# Nanobody replacements against a tyrosine-protein phosphatase

The target is a tyrosine-protein phosphatase from Paracoccaceae.

Target sequence: MTQADGTLRPLPLPENVPGRIWLTAMPGRFEKLAVFLGSAENVGATDIVCLVTDEDIKAMSPEYAQARLSDALSLTRRDHPIPDRELPQDEAEFQGLIMEICAGLHEGRRMIVHCAAGIGRTGLLAQQILMALGLEPSQAHLDVREAGSGPENAAQKDFCKKPFVQFRP

Starting nanobody, numbered sequentially along the chain: QVQLQESGGGLVQAGGSLRLSCAVSGIIVGEYNMYWYRQAPGKQRELVAIILVSGGTVYADSAKGRFTISRDNTKNTVYLQMDNLKPEDTAVYYCNARGYSNSYWGQGTQVTVSS

Computed backbone of the complex, before any changes:
């Protein structure tokens, strides 16, 4: 069972997957950035997946924006901005992101996933990752809801009814 | 300035093979996850294969067992070996490099598989 730390919410993965995922709101938005960085260090995070635009980051968390500009996070970044309450705009690149994450998890990577609030867009990607790893859509939905995330509108819910891609190690 | 140049496409009969190349300048391919995508007429672009910085490889279901992604760091080039080609593999194939804040695309190379 993956351990929680601070605002980092663990997402259960299949037992054969050595990596880990935590879901969270934008670093530094609802707590000091230093608190987020301490939590990331405590859980041994290696990667950060960012689902928000640079414009929103600058507006919501100036400390995080500055840390990104100065390369001060010490985490491998994977940026894929999705407009608030929307769907991924480039489906092929989103498919690539899901597969890249799944491969990284099978290599033991420990990933933090966030959007602005850590709920809708974060939940959308989290459900797609779980389904790509082989979970049934209903179970993926429940696990992501238990972790405190999930689609926030009908379009996002429909998007998560079927996997975009299946990962086969 | 980053440039990705695909080559090796063409017309091939079903069951045949092609090797696509993606020659890269302006970045070091071994420092990026490198991708092949394809787009058939009237369809959405889709992932074909990934080679990770680690050297790990990932394949879409449609490519697994038939296609092989590889790279040659001395030539700064990524390859897609395509075997047992089928008419449904007909598409423009695109090379892509994804950094943490940038995504670089080639212009694509046409692959046409006749029955």
């Amino acid at each position: 069972m993956t351990q929680a730390d601070g605002t980092l919410r663990p997402l259960p993965l299949p037992e054969n997957v050595p990596g880990r995922i935590w879901l969270t709101a934008m670093p530094g938005r609802f707590e000091k950035l230093a608190v987020f960085l301490g939590s990331a260090e405590n859980v041994g995070a290696t990667d950060i997946v960012c689902l928000v635009t640079d414009e929103d980051i600058k507006a919501m968390s100036p400390e995080y924006a500055q840390a990104r500009l100065s390369d001060a996070l010490s985490l491998t970044r994977r940026d894929h901005p999705i407009p608030d309450r929307e769907l991924p705009q480039d489906e092929a690149e989103f498919q690539g992101l899901i597969m890249e994450i799944c491969a990284g998890l099978h290599e033991g990577r420990r990933m933090i996933v966030h959007c602005a609030a850590g709920i809708g867009r974060t939940g959308l990607l989290a459900q797609q990752i779980l389904m790509a790893l082989g979970l049934e859509p209903s179970q993926a939905h429940l696990d992501v809801r238990e972790a405190g995330s999930g689609p926030e509108n009908a379009a996002q819910k429909d998007f998560c009814k079927k996997p975009f891609v299946q990962f086969r190690p | 300035q980053v440039q990705l140049q695909e080559s090796g496409g063409g017309l091939v009969q079903a069951g045949g093979s092609l090797r696509l190349s993606c020659a890269v300048s302006g970045i070091i391919v071994g420092e990026y996850n490198m991708y092949w995508y394809r787009q058939a007429p009237g369809k959405q672009r889709e992932l074909v294969a990934i080679i990770l910085v680690s050297g790990g490889t990932v394949y879409a279901d449609s490519a697994k067992g038939r296609f092989t992604i590889s790279r040659d760091n001395t030539k700064n080039t990524v390859y897609l070996q395509m075997d047992n080609l089928k008419p449904e593999d007909t598409a423009v194939y695109y090379c892509n490099a994804r950094g943490y804040s940038n995504s670089y695309w080639g212009q694509g190379t046409q692959v046409t598989v006749s029955s």

All structures and binding outcomes here are computer predictions, not measurements.

## L to T at position 52, Y to V at position 100

The binder's L52, in CDR2, grazes target E100, A103 and E107, while its CDR3 residue Y100 rests on target R77. The modelled interface deteriorates sharply with these replacements. No reliable pose emerges; both side chains shrink, so lost packing is a possible cause.

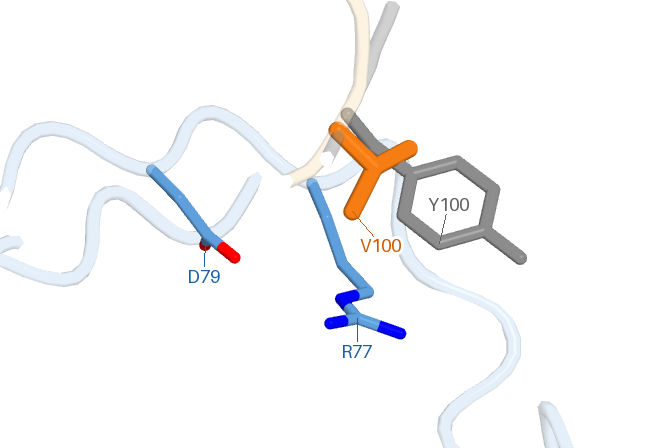
Y to V at position 100 near target R77 and D79, with the old side chain gray, the new one orange and target residues blue. The close-ups each come from a single predicted structure, whose polar contacts are dashed; the discussion ignores those that don't recur across predictions.

## L to G at position 52, S to G at position 54

This mutant strips the side chains from L52 and from S54, which hydrogen-bonds to target E107. It is predicted to diminish binding greatly and cannot be placed with confidence. Two glycines may loosen CDR2 besides removing contacts.

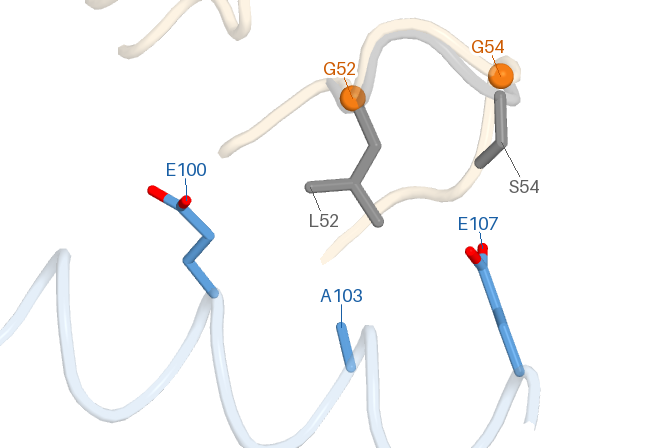
Glycines at positions 52 and 54, overlaid on the earlier pose near target E100, A103 and E107.

## N to W at position 33, S to R at position 54

Larger residues replace two hydrogen bonders: N33 in CDR1, paired with target E100, and S54, paired with target E107. Predicted binding falls steeply. The pose is uncertain, but the added bulk may not fit against the target helix.

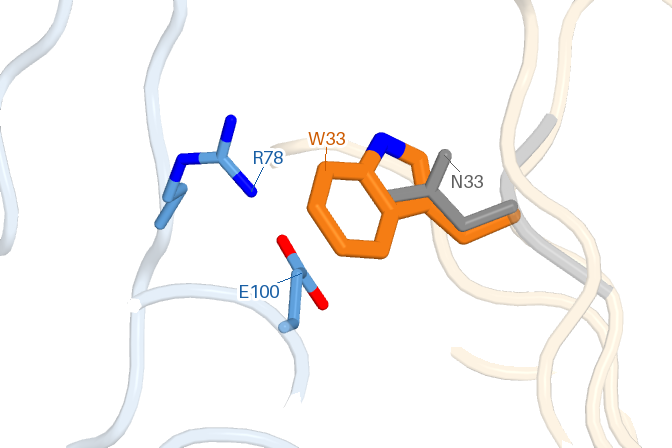
N to W at position 33, overlaid on the earlier pose near target R78 and E100.

## I to P at position 50, S to N at position 103

I50 in CDR2 lies against target M99 and E100, and S103 in CDR3 hydrogen-bonds to target E93. The modelled interface deteriorates badly, leaving no dependable pose. Proline may distort the strand, though either replacement could be responsible. The starting sequence remains the working design.

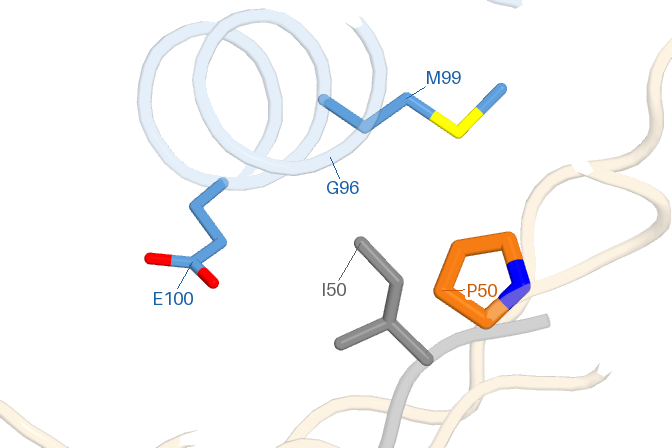
I to P at position 50 beside target G96, M99 and E100.

## N to T at position 33, S to Y at position 103

This mutant alters N33 and S103, the hydrogen-bond partners of target E100 and E93. The modelled interface improves, and both replacements enter the working design.

T33 keeps the bond to target E100 and adds packing. Y103 lies against target H80 and E93, hydrogen-bonding to the former and to the latter's backbone. Elsewhere, L52 settles onto target A103 and V58 leaves target M99. Adding surface while retaining polar bonds probably helps, but neither replacement can be credited alone.

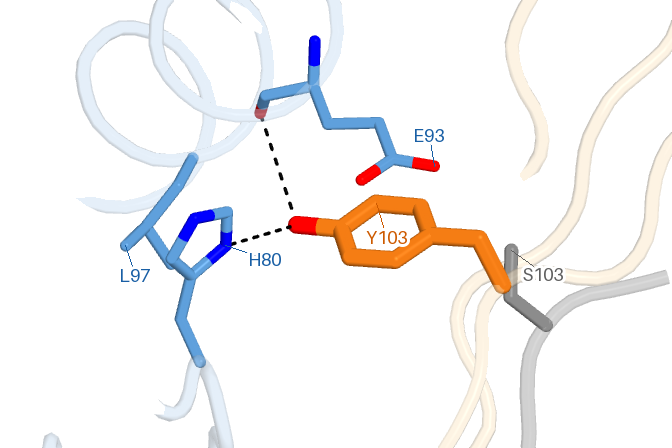
S to Y at position 103 beside target H80, E93 and L97.

## T to K at position 33, Y to R at position 35

In CDR1, T33 and Y35 both hydrogen-bond to target E100, and Y35 covers target G96. The mutant is predicted to diminish binding severely and finds no convincing pose. Despite the acidic partner nearby, long positive side chains may fit this spot poorly.

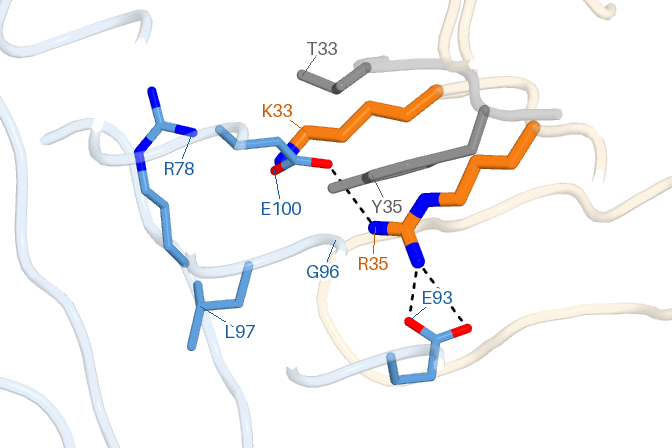
T to K at position 33 and Y to R at position 35 near target E93, G96 and E100.

## V to P at position 53, V to Y at position 58

Within CDR2, V53 makes no lasting target contact, whereas V58 touches target F167. Together the replacements are predicted to boost binding, and both are carried forward.

Y58 spans target M99 and F167, although framework D61 loses its packing on target R168. The larger ring plausibly covers this hydrophobic patch better. P53 has no steady contact either, so any contribution may come through loop shape.

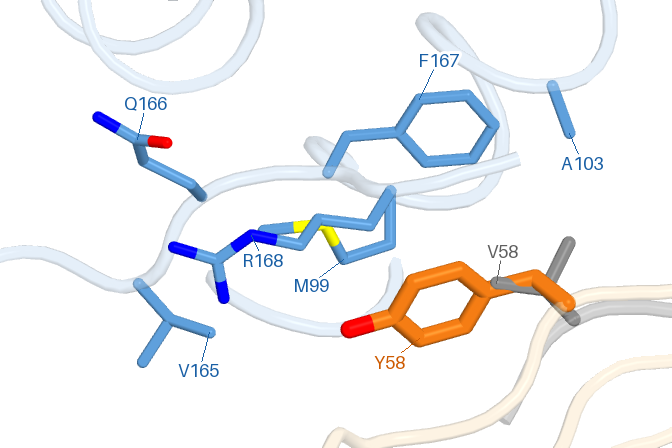
V to Y at position 58 beside target M99, A103 and F167.

## I to T at position 50, Y to F at position 58

I50 contacts target M99 and E100, while Y58 contacts target M99 and F167. The modelled interface deteriorates greatly.

T50 holds only target M99, and Y35 loses its hydrogen bond to target E100, even though F58 reaches further, to target A103 and P169. A smaller, polar residue at position 50 may weaken central packing in a way that contacts elsewhere cannot repay.

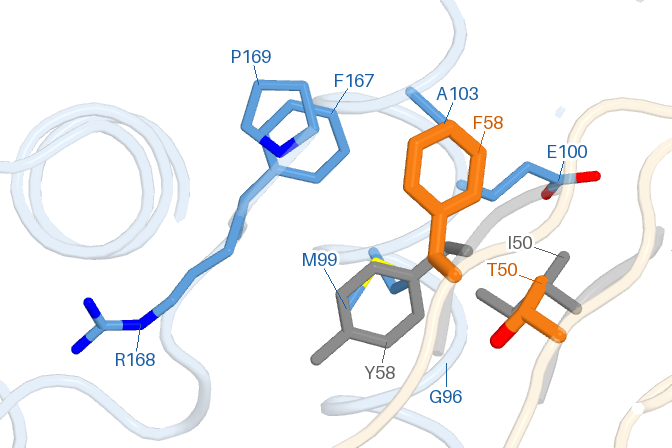
I to T at position 50 and Y to F at position 58 near target M99, E100 and F167.

## L to I at position 52, G to I at position 56

L52 sits on target A103, and G56, also in CDR2, just brushes target E107. Predicted binding declines. Both isoleucines now press on target E107, and framework K64 loses a hydrogen bond to the backbone of target R168. Crowding a carboxylate with nonpolar groups may cost more than the packing returns.

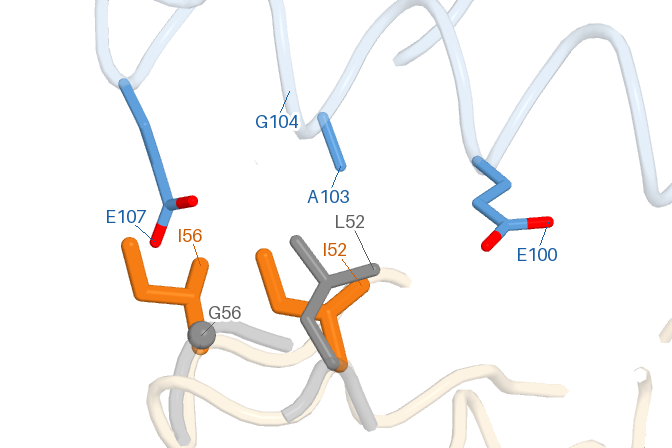
Isoleucines at positions 52 and 56 beside target A103, G104 and E107.

## Y to F at position 58, Y to S at position 103

Y58 lies across target M99 and F167, and Y103 engages target H80 and E93. With both replaced, the modelled interface deteriorates. F58 keeps the same partners, but S103 retains only a hydrogen bond to target E93. Losing the H80 contact may matter, although position 58 could also account for the decline.

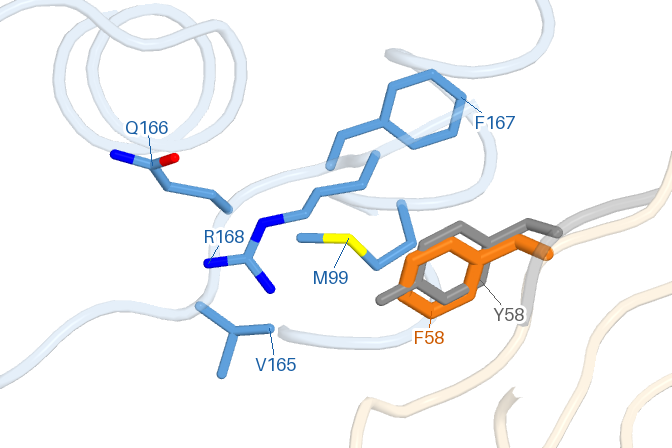
Y to F at position 58 near target M99 and F167.

## G to D at position 56, Y to F at position 103

G56 skims target E107, while Y103 hydrogen-bonds to target H80 and the E93 backbone. This pair is predicted to diminish binding. D56 puts negative charge beside target E107, and F103 keeps only packing on target E93. Repulsion and the missing hydroxyl are both plausible causes.

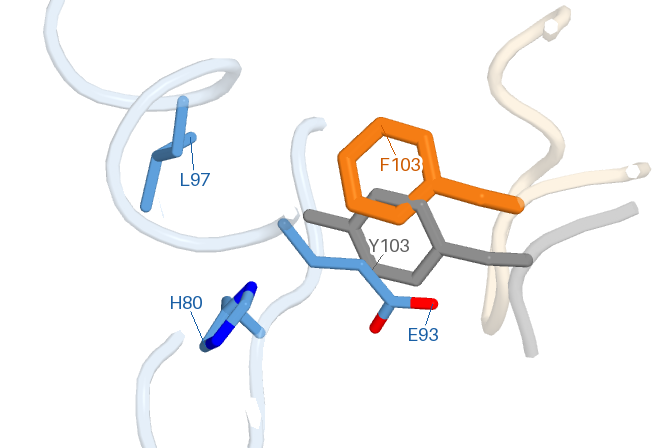
Y to F at position 103 beside target H80, E93 and L97.

## Y to F at position 58

This replacement removes just the hydroxyl of Y58, whose ring meets target M99 and F167. The modelled interface deteriorates.

F58 leaves target M99 and touches target A103, F167 and P169. Tyrosine is thus preferred, though the contacts do not clearly say why. The decline is milder than when T50 accompanies F58, suggesting that T50 carries its own cost.

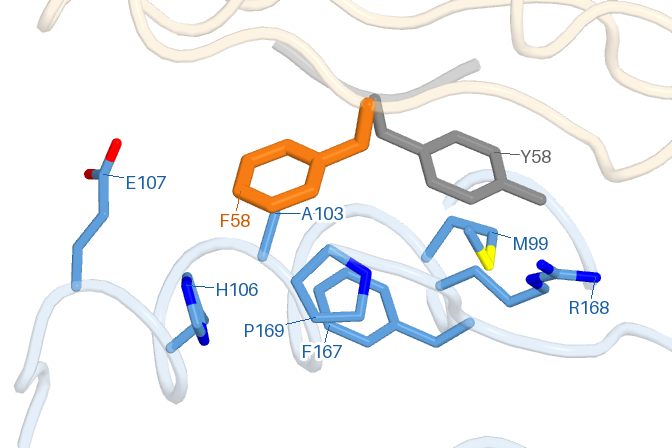
Y to F at position 58 among target M99, A103, F167 and P169.

## I to Y at position 50, Y to N at position 58

I50 and Y58 share target M99 as a packing partner. Predicted binding drops heavily in this mutant, and no trustworthy pose remains. Tyrosine may overfill position 50, while asparagine probably covers the hydrophobic patch poorly.

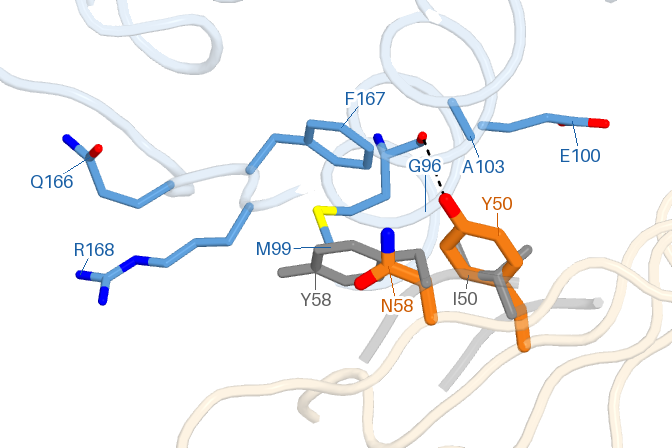
I to Y at position 50 and Y to N at position 58 near target M99, E100 and F167.

## I to K at position 50, S to D at position 54

Charged residues replace I50, on target M99 and E100, and S54, bonded to target E107. The modelled interface deteriorates drastically. Without a settled pose the reasons are tentative: K50 may bury a charge, and D54 may repel target E107.

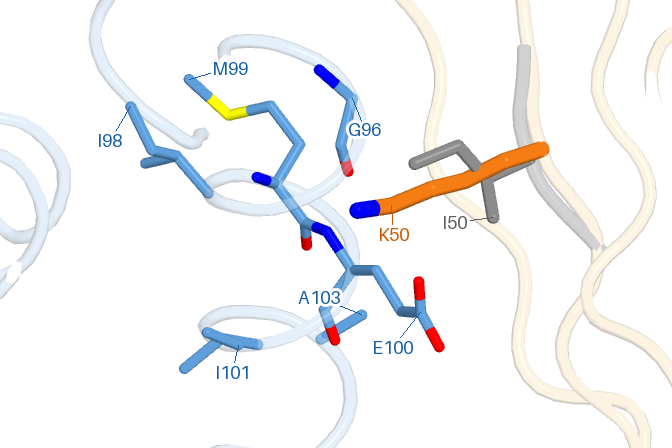
I to K at position 50, overlaid on the earlier pose near target G96, M99 and E100.

## Y to R at position 100

The binder's Y100 leans on target R77. Arginine here is predicted to boost binding and joins the working design.

R100 still lies against target R77 and adds a salt bridge to target D71, which probably outweighs the repulsion between the arginines. Framework L47 also gains contact with target Q95, while Y58 shifts from target M99 to A103.

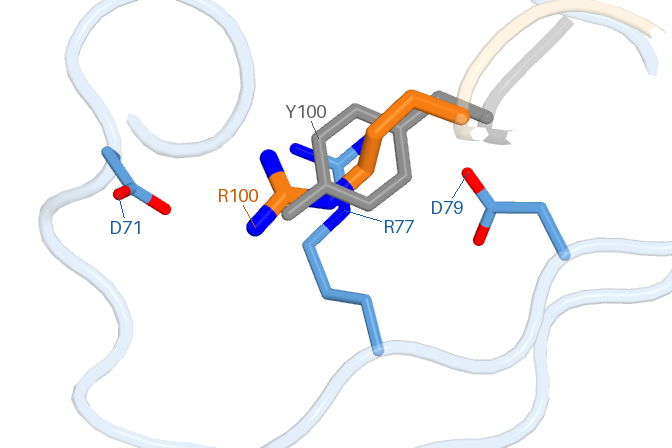
Y to R at position 100 beside target D71, R77 and D79.

## What the target wants from a binder

The best design overall carries T33, P53, Y58, R100 and Y103. It has a confidently modelled interface and is predicted to bind far better than the starting nanobody.

Final sequence: QVQLQESGGGLVQAGGSLRLSCAVSGIIVGEYTMYWYRQAPGKQRELVAIILPSGGTYYADSAKGRFTISRDNTKNTVYLQMDNLKPEDTAVYYCNARGRSNYYWGQGTQVTVSS

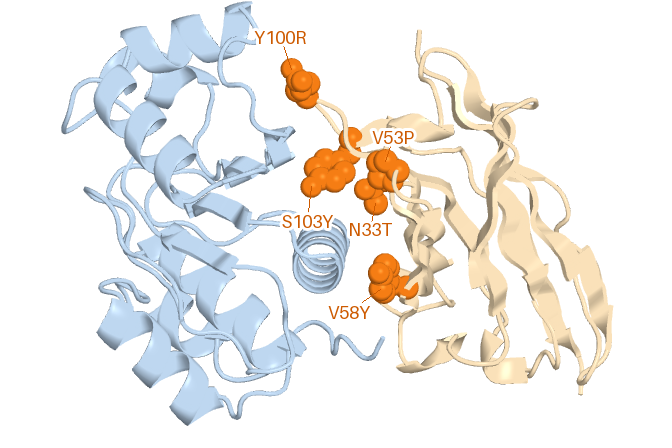
The final complex, with the target pale blue, the binder pale orange and side chains that differ from the start as orange spheres.

The predictions favor a close fit along the target helix from A92 to E107. Binder T33 and Y35 offer neutral hydrogen bonds to target E100, as S54 does to target E107, while aliphatic I50 and L52 cover target M99 and A103. Framework Y37, L47 and W105 also contact this helix, and D61 pairs with target R168, though these positions go untested.

Around that core, the models prefer side chains that combine packing with a polar group. Y58 rests on target F167 and, in the final model, hydrogen-bonds to target E107; Y103 reaches target H80; and R100 pairs with target D71. Single replacements support only the choices at positions 58 and 100.

With the caution that most evidence comes from paired replacements, the predictions argue against replacing binder I50 or L52, putting bulky or positive residues at position 33 or arginine at 35, placing acids near target E107, and removing the hydroxyls of Y58 and Y103.